Designing a minibinder for a helix-turn-helix regulator

The target is a helix-turn-helix transcriptional regulator from Bacteroidales.

Target sequence: MIFTDKSLATPDVVRILGERFRDYRMRLRLTRKEVSVAASIGMTTLYKFETGNMTDISFRTLFRLLRVIGLGENWKQLLPELPESPESPYLYDDNDKKMQRVRHSKK

Starting binder: MSLEEMRAALVEHIERLRQFFKGDKEFGDAAFDLVVDAVPDISEDLAKEMAQAAVDEDYARFLELLGQLSEQEQRDIYEEFEDFVEALEAEQ

In silico complex, binder last:
Amino acid sequence: MIFTDKSLATPDVVRILGERFRDYRMRLRLTRKEVSVAASIGMTTLYKFETGNMTDISFRTLFRLLRVIGLGENWKQLLPELPESPESPYLYDDNDKKMQRVRHSKK
Amino acid sequence: MSLEEMRAALVEHIERLRQFFKGDKEFGDAAFDLVVDAVPDISEDLAKEMAQAAVDEDYARFLELLGQLSEQEQRDIYEEFEDFVEALEAEQ
């Protein structure tokens, strides 16, 4: 299934994330300098991210920034693990029963 | 550093910072952002007037507007400008 036309383009998503990051940082009373040092990124990069003057951001940089504000576990929400597949509901064919079907690799 | 020494140094930082921006719009946007970042509760109108004063190189006006803020708010703005300009200079 493909969702179309309702998704924002990458630069818009980056701009929104930057605006939100600034809000988090300011509520935590962190200066840009403190975040820049803690995340090991340049002040210019952080400025551009927070002010919407950046069209792309590396995942490494985003992850470092999220960790500084205490949201380092948020990557789990970005691409959640799928639920385990149910055991095969198709029982029925003795010839096909099986051996091939259900993989409980979640061991 | 005394408040008066800080205010003079802030003007020097604003002058240095300007050199990193291509034009008045970009510099004004940065000055506005730095003021709001330093003093989140500042009136938007006051922050815009301060940014415009910086763009106009009207430092007497800038310092007059700055004087409407508490001493701590003035120091927070000073530190914001200092940190940013020093970082830009180091990244060259």

None of these binders has been made or tested; all structures and binding effects are predictions.

What happens when the binder takes the swaps Ala30Ser/Glu80Ser? The mutant is predicted to bind far more weakly and is set aside. Ala30, in helix 2, only grazes the target's Tyr47, as Glu80, in helix 5, does the target's Arg32. With both serines the binder cannot be placed reliably, and neither swap can be blamed alone.

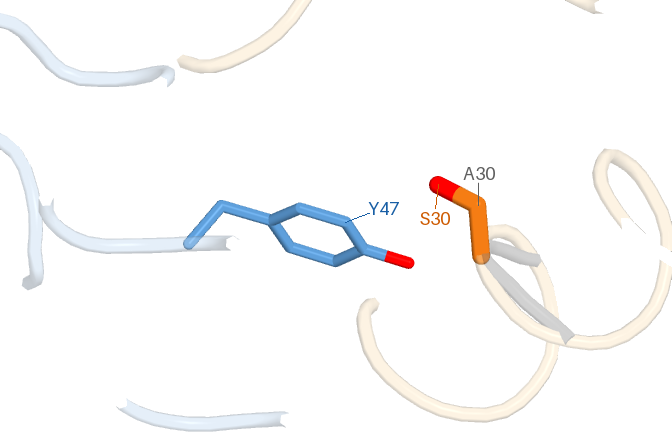
Ala30Ser is laid onto the earlier pose near target Tyr47, with the old side chain gray, the new one orange and the target blue. Throughout, dashed lines are the polar contacts of just the one model drawn; some don't hold up in repeat predictions, and the text doesn't count them.

How does Asp29Ile, in helix 2, fare? It comes out far behind the start in the prediction. The aspartate merely brushes target Tyr47, yet isoleucine leaves the binding pose uncertain. So faint a contact does not explain the loss.

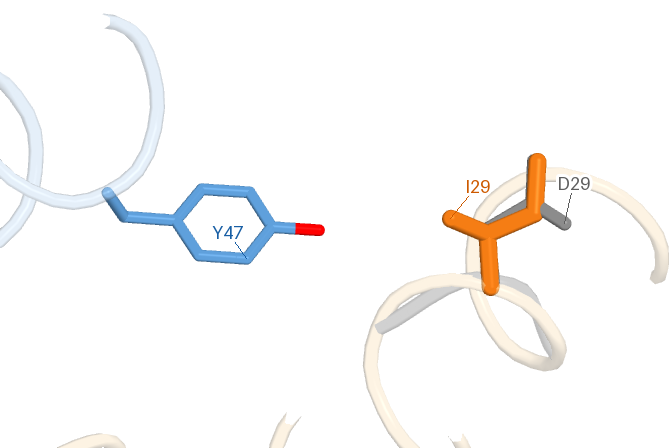
Asp29Ile is overlaid on the earlier pose beside target Tyr47.

What about the more flexible Asp29Met? This is predicted to be harmful, though less severely. The light touch on target Tyr47 again gives way to an uncertain pose. Both replacements are hydrophobic, so charge or polarity may matter here, and Asp29 stays.

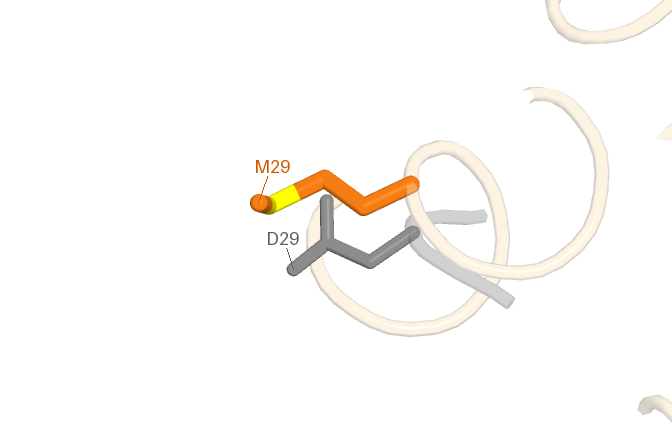
Asp29Met is shown, with no target residue near enough to draw.

What does Asp33Gln/Glu80Asp do? It is predicted to diminish binding greatly. Asp33, in helix 2, forms salt bridges with target Arg22 and Arg32, while Glu80 just reaches Arg32. The mutant has no dependable pose, perhaps because neutralizing one acid and shortening the other leaves those arginines poorly paired.

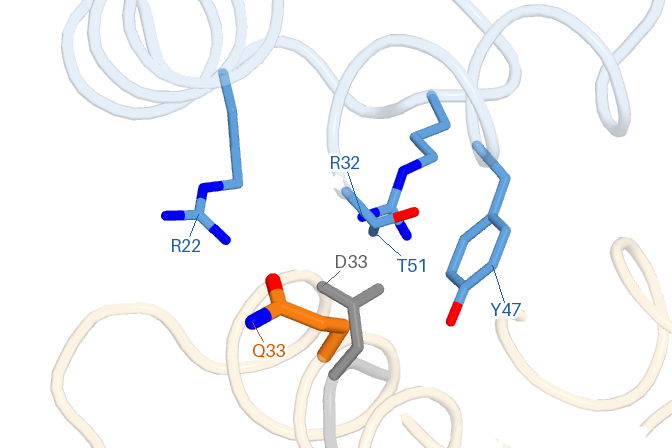
Asp33Gln appears with target Arg22, Arg32, Tyr47 and Thr51.

How does Phe21Met/Leu88Tyr compare with the start? It comes out ahead in the prediction and becomes the best design so far. Position 21, in a loop, makes no lasting target contact before or after. In helix 5, Leu88 skims target Thr44, whereas the larger tyrosine rests against it. That packing may contribute, but the swaps are not tried separately.

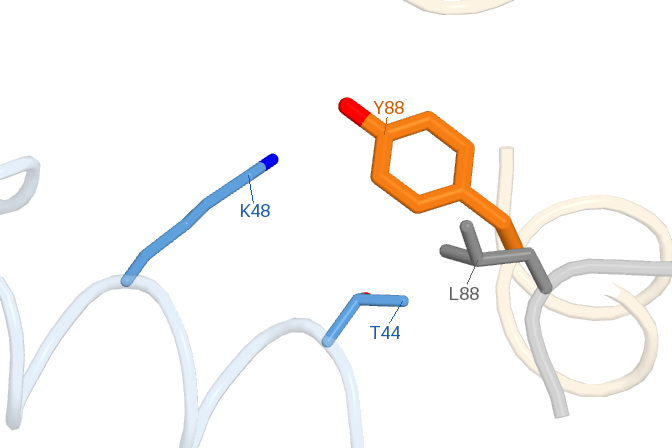
Leu88Tyr is shown with target Thr44 and Lys48.

On this new background, what does Asp33Ser do? The mutant is predicted to bind more weakly. Asp33 pairs with target Arg22 and Arg32 and lies against Tyr47, while serine offers only a hydrogen bond to Arg32. A neutral hydroxyl seems a poor substitute for the negative charge.

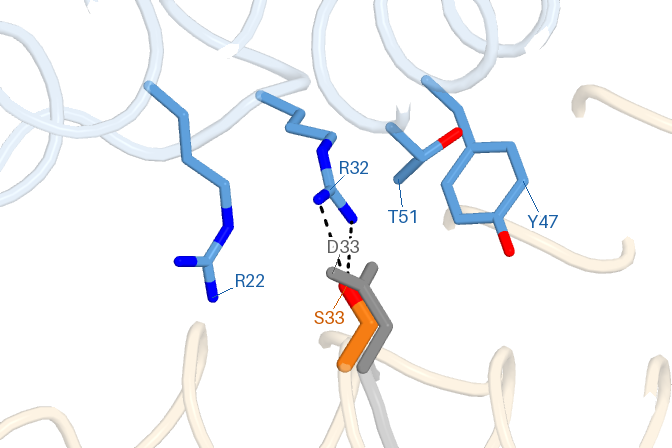
Asp33Ser is drawn among target Arg22, Arg32, Tyr47 and Thr51.

What if helix 5 gains a ring through Glu80Tyr? The swap is predicted to be very harmful. Glu80 has only marginal contact with target Arg32, but with tyrosine the binder's placement becomes doubtful. Lost charge attraction, added bulk or both may be responsible.

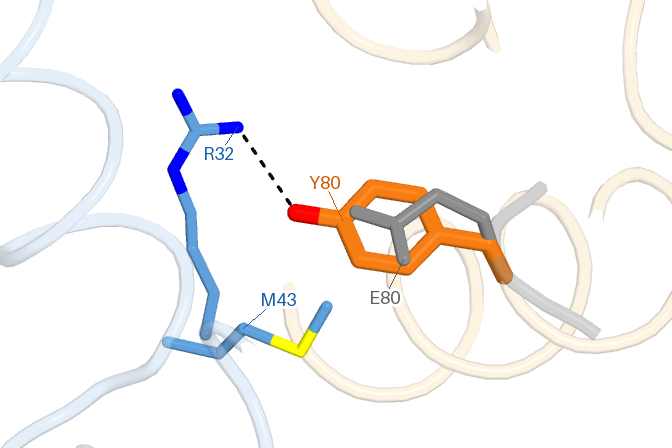
Glu80Tyr is shown near target Arg32 and Met43.

What comes of shortening an acid in helix 5 with Glu91Asp? It is predicted to diminish binding. Glu91 nestles against target Gly42 and Thr44, hydrogen bonding to the backbone of Met43 and Thr44 and to the Thr44 side chain. Aspartate keeps only the side-chain bond. Since the charge is unchanged, reach is the likely issue.

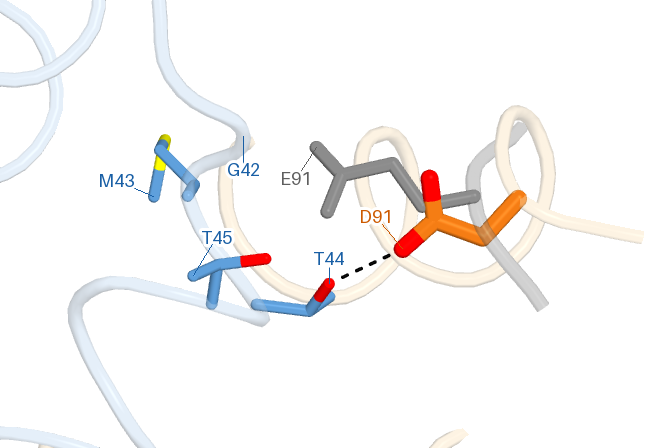
Glu91Asp appears beside target Gly42, Met43, Thr44 and Thr45.

How does Ala38Arg, in helix 2, turn out? It is predicted to boost binding greatly and joins the best design so far. Alanine makes no consistent contact, whereas the long arginine reaches across to lie on target Thr31. This apparently outweighs the loss of a salt bridge between binder Asp83 and target Lys33.

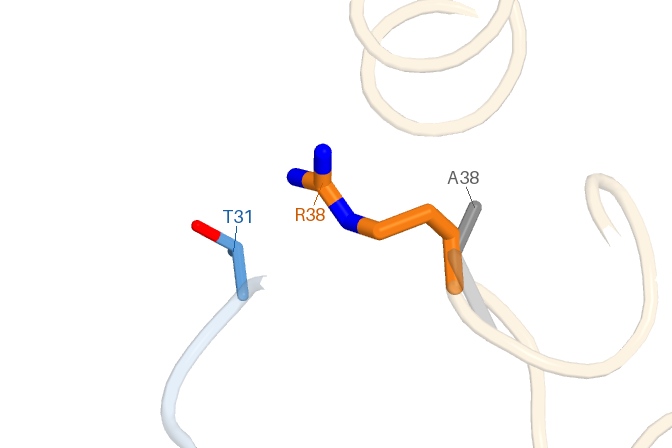
Ala38Arg is shown with target Thr31.

What does a larger side chain do in Ala30Leu? This mutant is predicted to bind more tightly and is carried forward. Where alanine hardly reaches target Tyr47, leucine settles against it, and binder Phe84 gains contact with target Arg32. A medium-sized hydrophobic group probably suits the tyrosine's aromatic surface.

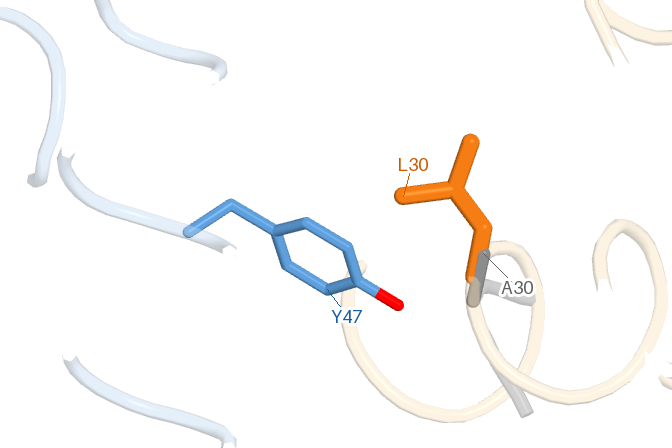
Ala30Leu is drawn next to target Tyr47.

What follows from trimming helix 2 with Leu34Val/Asp37Ala? The mutant comes out far behind the best design so far in the prediction. Valine loses leucine's slight contact with target Arg32. Asp37, although close to the like-charged target Glu50, forms salt bridges with target Arg22, Arg25 and Arg32; alanine only brushes Arg22, Met26 and Arg32. Binder Leu30 gains a backbone hydrogen bond to target Tyr47, while binder Phe84 leaves target Arg32. The lost salt bridges are a plausible cause, though neither swap is isolated.

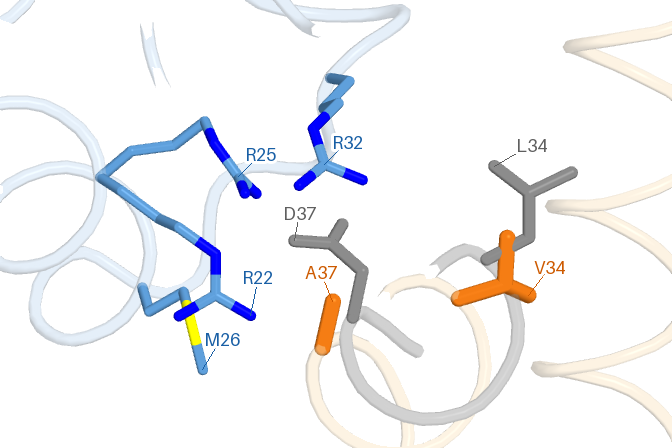
Leu34Val/Asp37Ala appears with target Arg22, Arg25, Met26 and Arg32.

How about Ala87Tyr/Tyr88Thr in helix 5? The pair is predicted to be very harmful. Ala87 lightly touches target Met43 and Thr44, while its replacement presses against Lys33, Val37 and Met43. Position 88 trades packing against target Thr44 for a hydrogen bond. Nearby, binder Asp83 and Glu91 gain some contacts but lose their packing against target Met43 and Thr44, respectively, and binder Phe84 parts from target Arg32. The new contacts may come at the expense of the helix's overall fit.

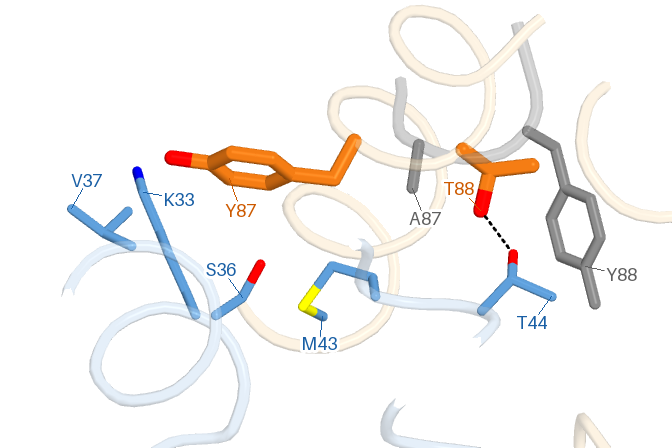
Ala87Tyr/Tyr88Thr is shown with target Lys33, Ser36, Val37, Met43 and Thr44.

What happens when Glu80Gln removes a charge but preserves size? The mutant is predicted to bind more weakly. In the best design so far, Glu80 forms a salt bridge with target Arg32, which glutamine only grazes. Their similar shapes suggest that the charge is what counts.

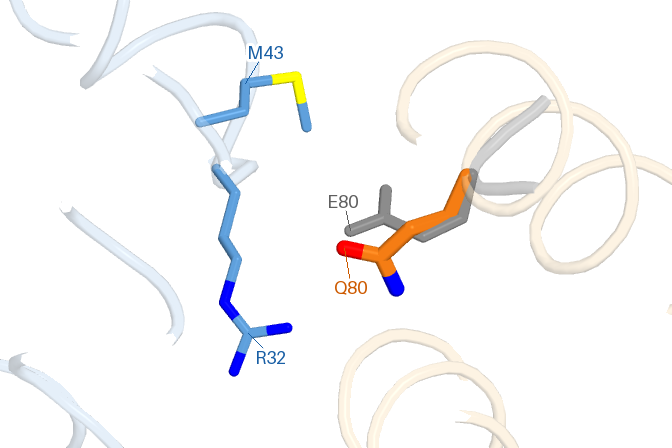
Glu80Gln is drawn near target Arg32 and Met43.

What is the effect of Leu30Trp/Asp37Trp? It is predicted to diminish binding sharply. Leu30's contact with target Tyr47 and Asp37's salt bridges to target Arg22, Arg25 and Arg32 give way to a complex that cannot be modelled with confidence. Crowding by the large rings or loss of the acid could account for this.

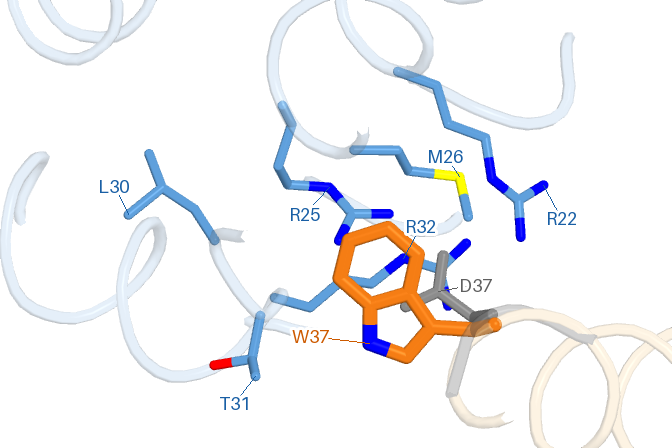
Asp37Trp is laid onto the earlier pose among target Arg22, Arg25, Met26, Leu30, Thr31 and Arg32.

What if Arg38Ala restores the starting residue? The mutant falls far behind in the prediction. Contact with target Thr31 disappears, and the salt bridge from binder Asp83 to target Lys33 returns. This mirrors the earlier swap and suggests that Arg38 remains valuable with Leu30 present.

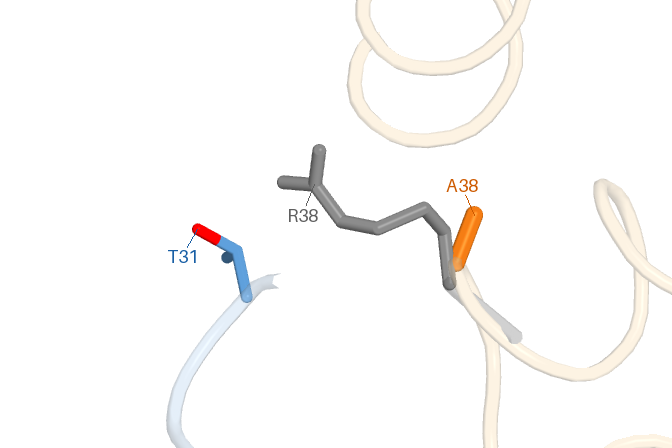
Arg38Ala appears beside target Thr31.

How does Phe84Leu, in helix 5, fare? It is predicted to bind much more weakly. Phenylalanine lies against target Arg32, Met43 and Tyr47, whereas leucine meets Met43 and Thr44. Hydrophobicity alone seems insufficient; the broad, flat ring probably fits the arginine and tyrosine better.

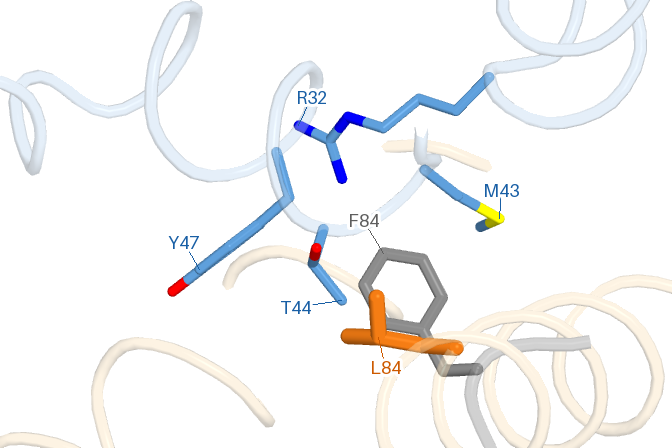
Phe84Leu is shown with target Arg32, Met43, Thr44 and Tyr47.

What does replacing acids on both helices with Asp33Leu/Asp83Tyr do? It is predicted to be strongly harmful. Beforehand, Asp33 engages target Arg22, Arg32 and Tyr47, and Asp83 rests on target Met43. Afterward, no trustworthy pose emerges. Losing the charge at 33 could explain this, but the tyrosine's share is unknown.

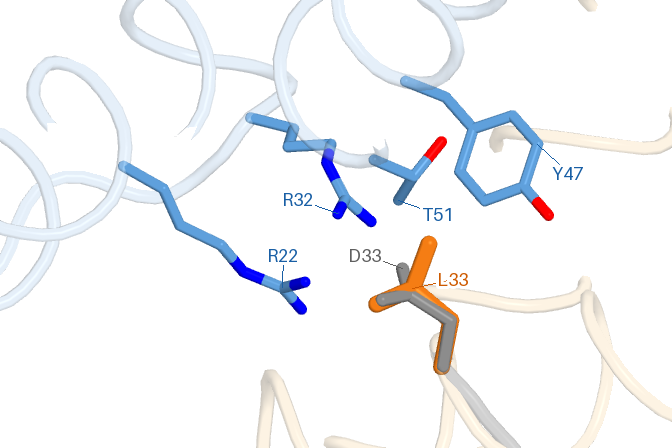
Asp33Leu is overlaid on the earlier pose with target Arg22, Arg32, Tyr47 and Thr51.

Where does Asp33Pro/Leu34Ile land? It comes out far behind in the prediction. The swaps replace the acid that pairs with target Arg22 and Arg32 and a leucine that skims Arg32, leaving the binder's placement unresolved. Proline may also distort helix 2, since it cannot donate a backbone hydrogen bond.

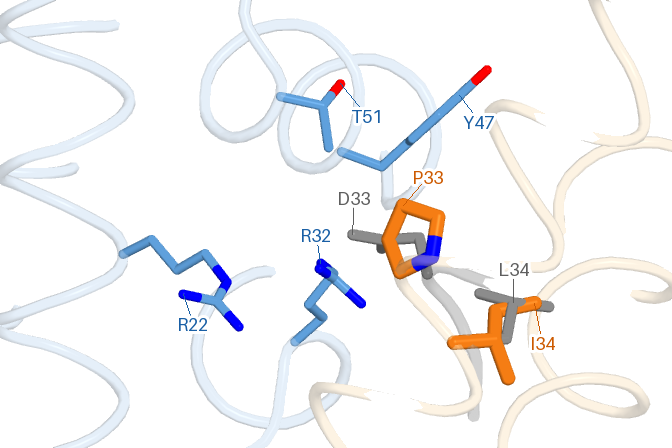
Asp33Pro/Leu34Ile is drawn with target Arg22, Arg32, Tyr47 and Thr51.

What about Asp33Ala on its own? It is predicted to diminish binding greatly. Alanine stays against target Tyr47 but loses the salt bridges to Arg22 and Arg32, while binder Asp83 regains its bridge to target Lys33. Because alanine suits helices, the missing carboxylate is the likeliest explanation.

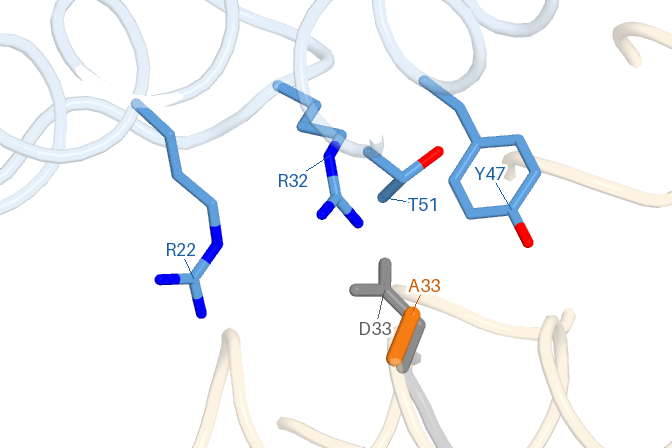
Asp33Ala appears among target Arg22, Arg32, Tyr47 and Thr51.

The best design overall carries Phe21Met/Ala30Leu/Ala38Arg/Leu88Tyr. It comes out far ahead of the start in the prediction, with a confidently modelled interface.

Final binder: MSLEEMRAALVEHIERLRQFMKGDKEFGDLAFDLVVDRVPDISEDLAKEMAQAAVDEDYARFLELLGQLSEQEQRDIYEEFEDFVEAYEAEQ

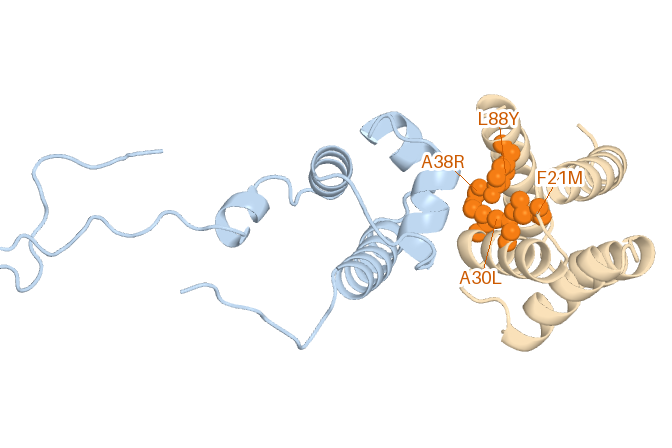
The final complex shows the target in pale blue and the binder in pale orange, with side chains that differ from the start as orange spheres.

Against this target, the predictions favor acids facing its cluster of arginines: binder Asp33 toward target Arg22 and Arg32, binder Asp37 toward those and Arg25, and binder Glu80 toward Arg32. Single swaps support Asp33 and Glu80, while the case for Asp37 rests on its contacts and on paired swaps.

Around these charges, the predictions favor side chains of suitable shape and reach. On binder helix 2, that means leucine at 30 against target Tyr47 and a long arginine at 38 against target Thr31, with Pro40 in the following loop resting on target Met26. On helix 5, it means an aromatic ring at 84 against target Arg32, Met43 and Tyr47, and a full-length glutamate at 91 by target Thr44. Binder Tyr88 may help there too, and binder Asp83 lies against target Met43.

The predictions disfavor neutralizing the arginine-facing acids, making position 29 hydrophobic, or shrinking the side chains at 38, 84 or 91. They also caution against judging a swap by a new contact alone, since mutants that regain the salt bridge to target Lys33 give up other contacts and still come out far behind.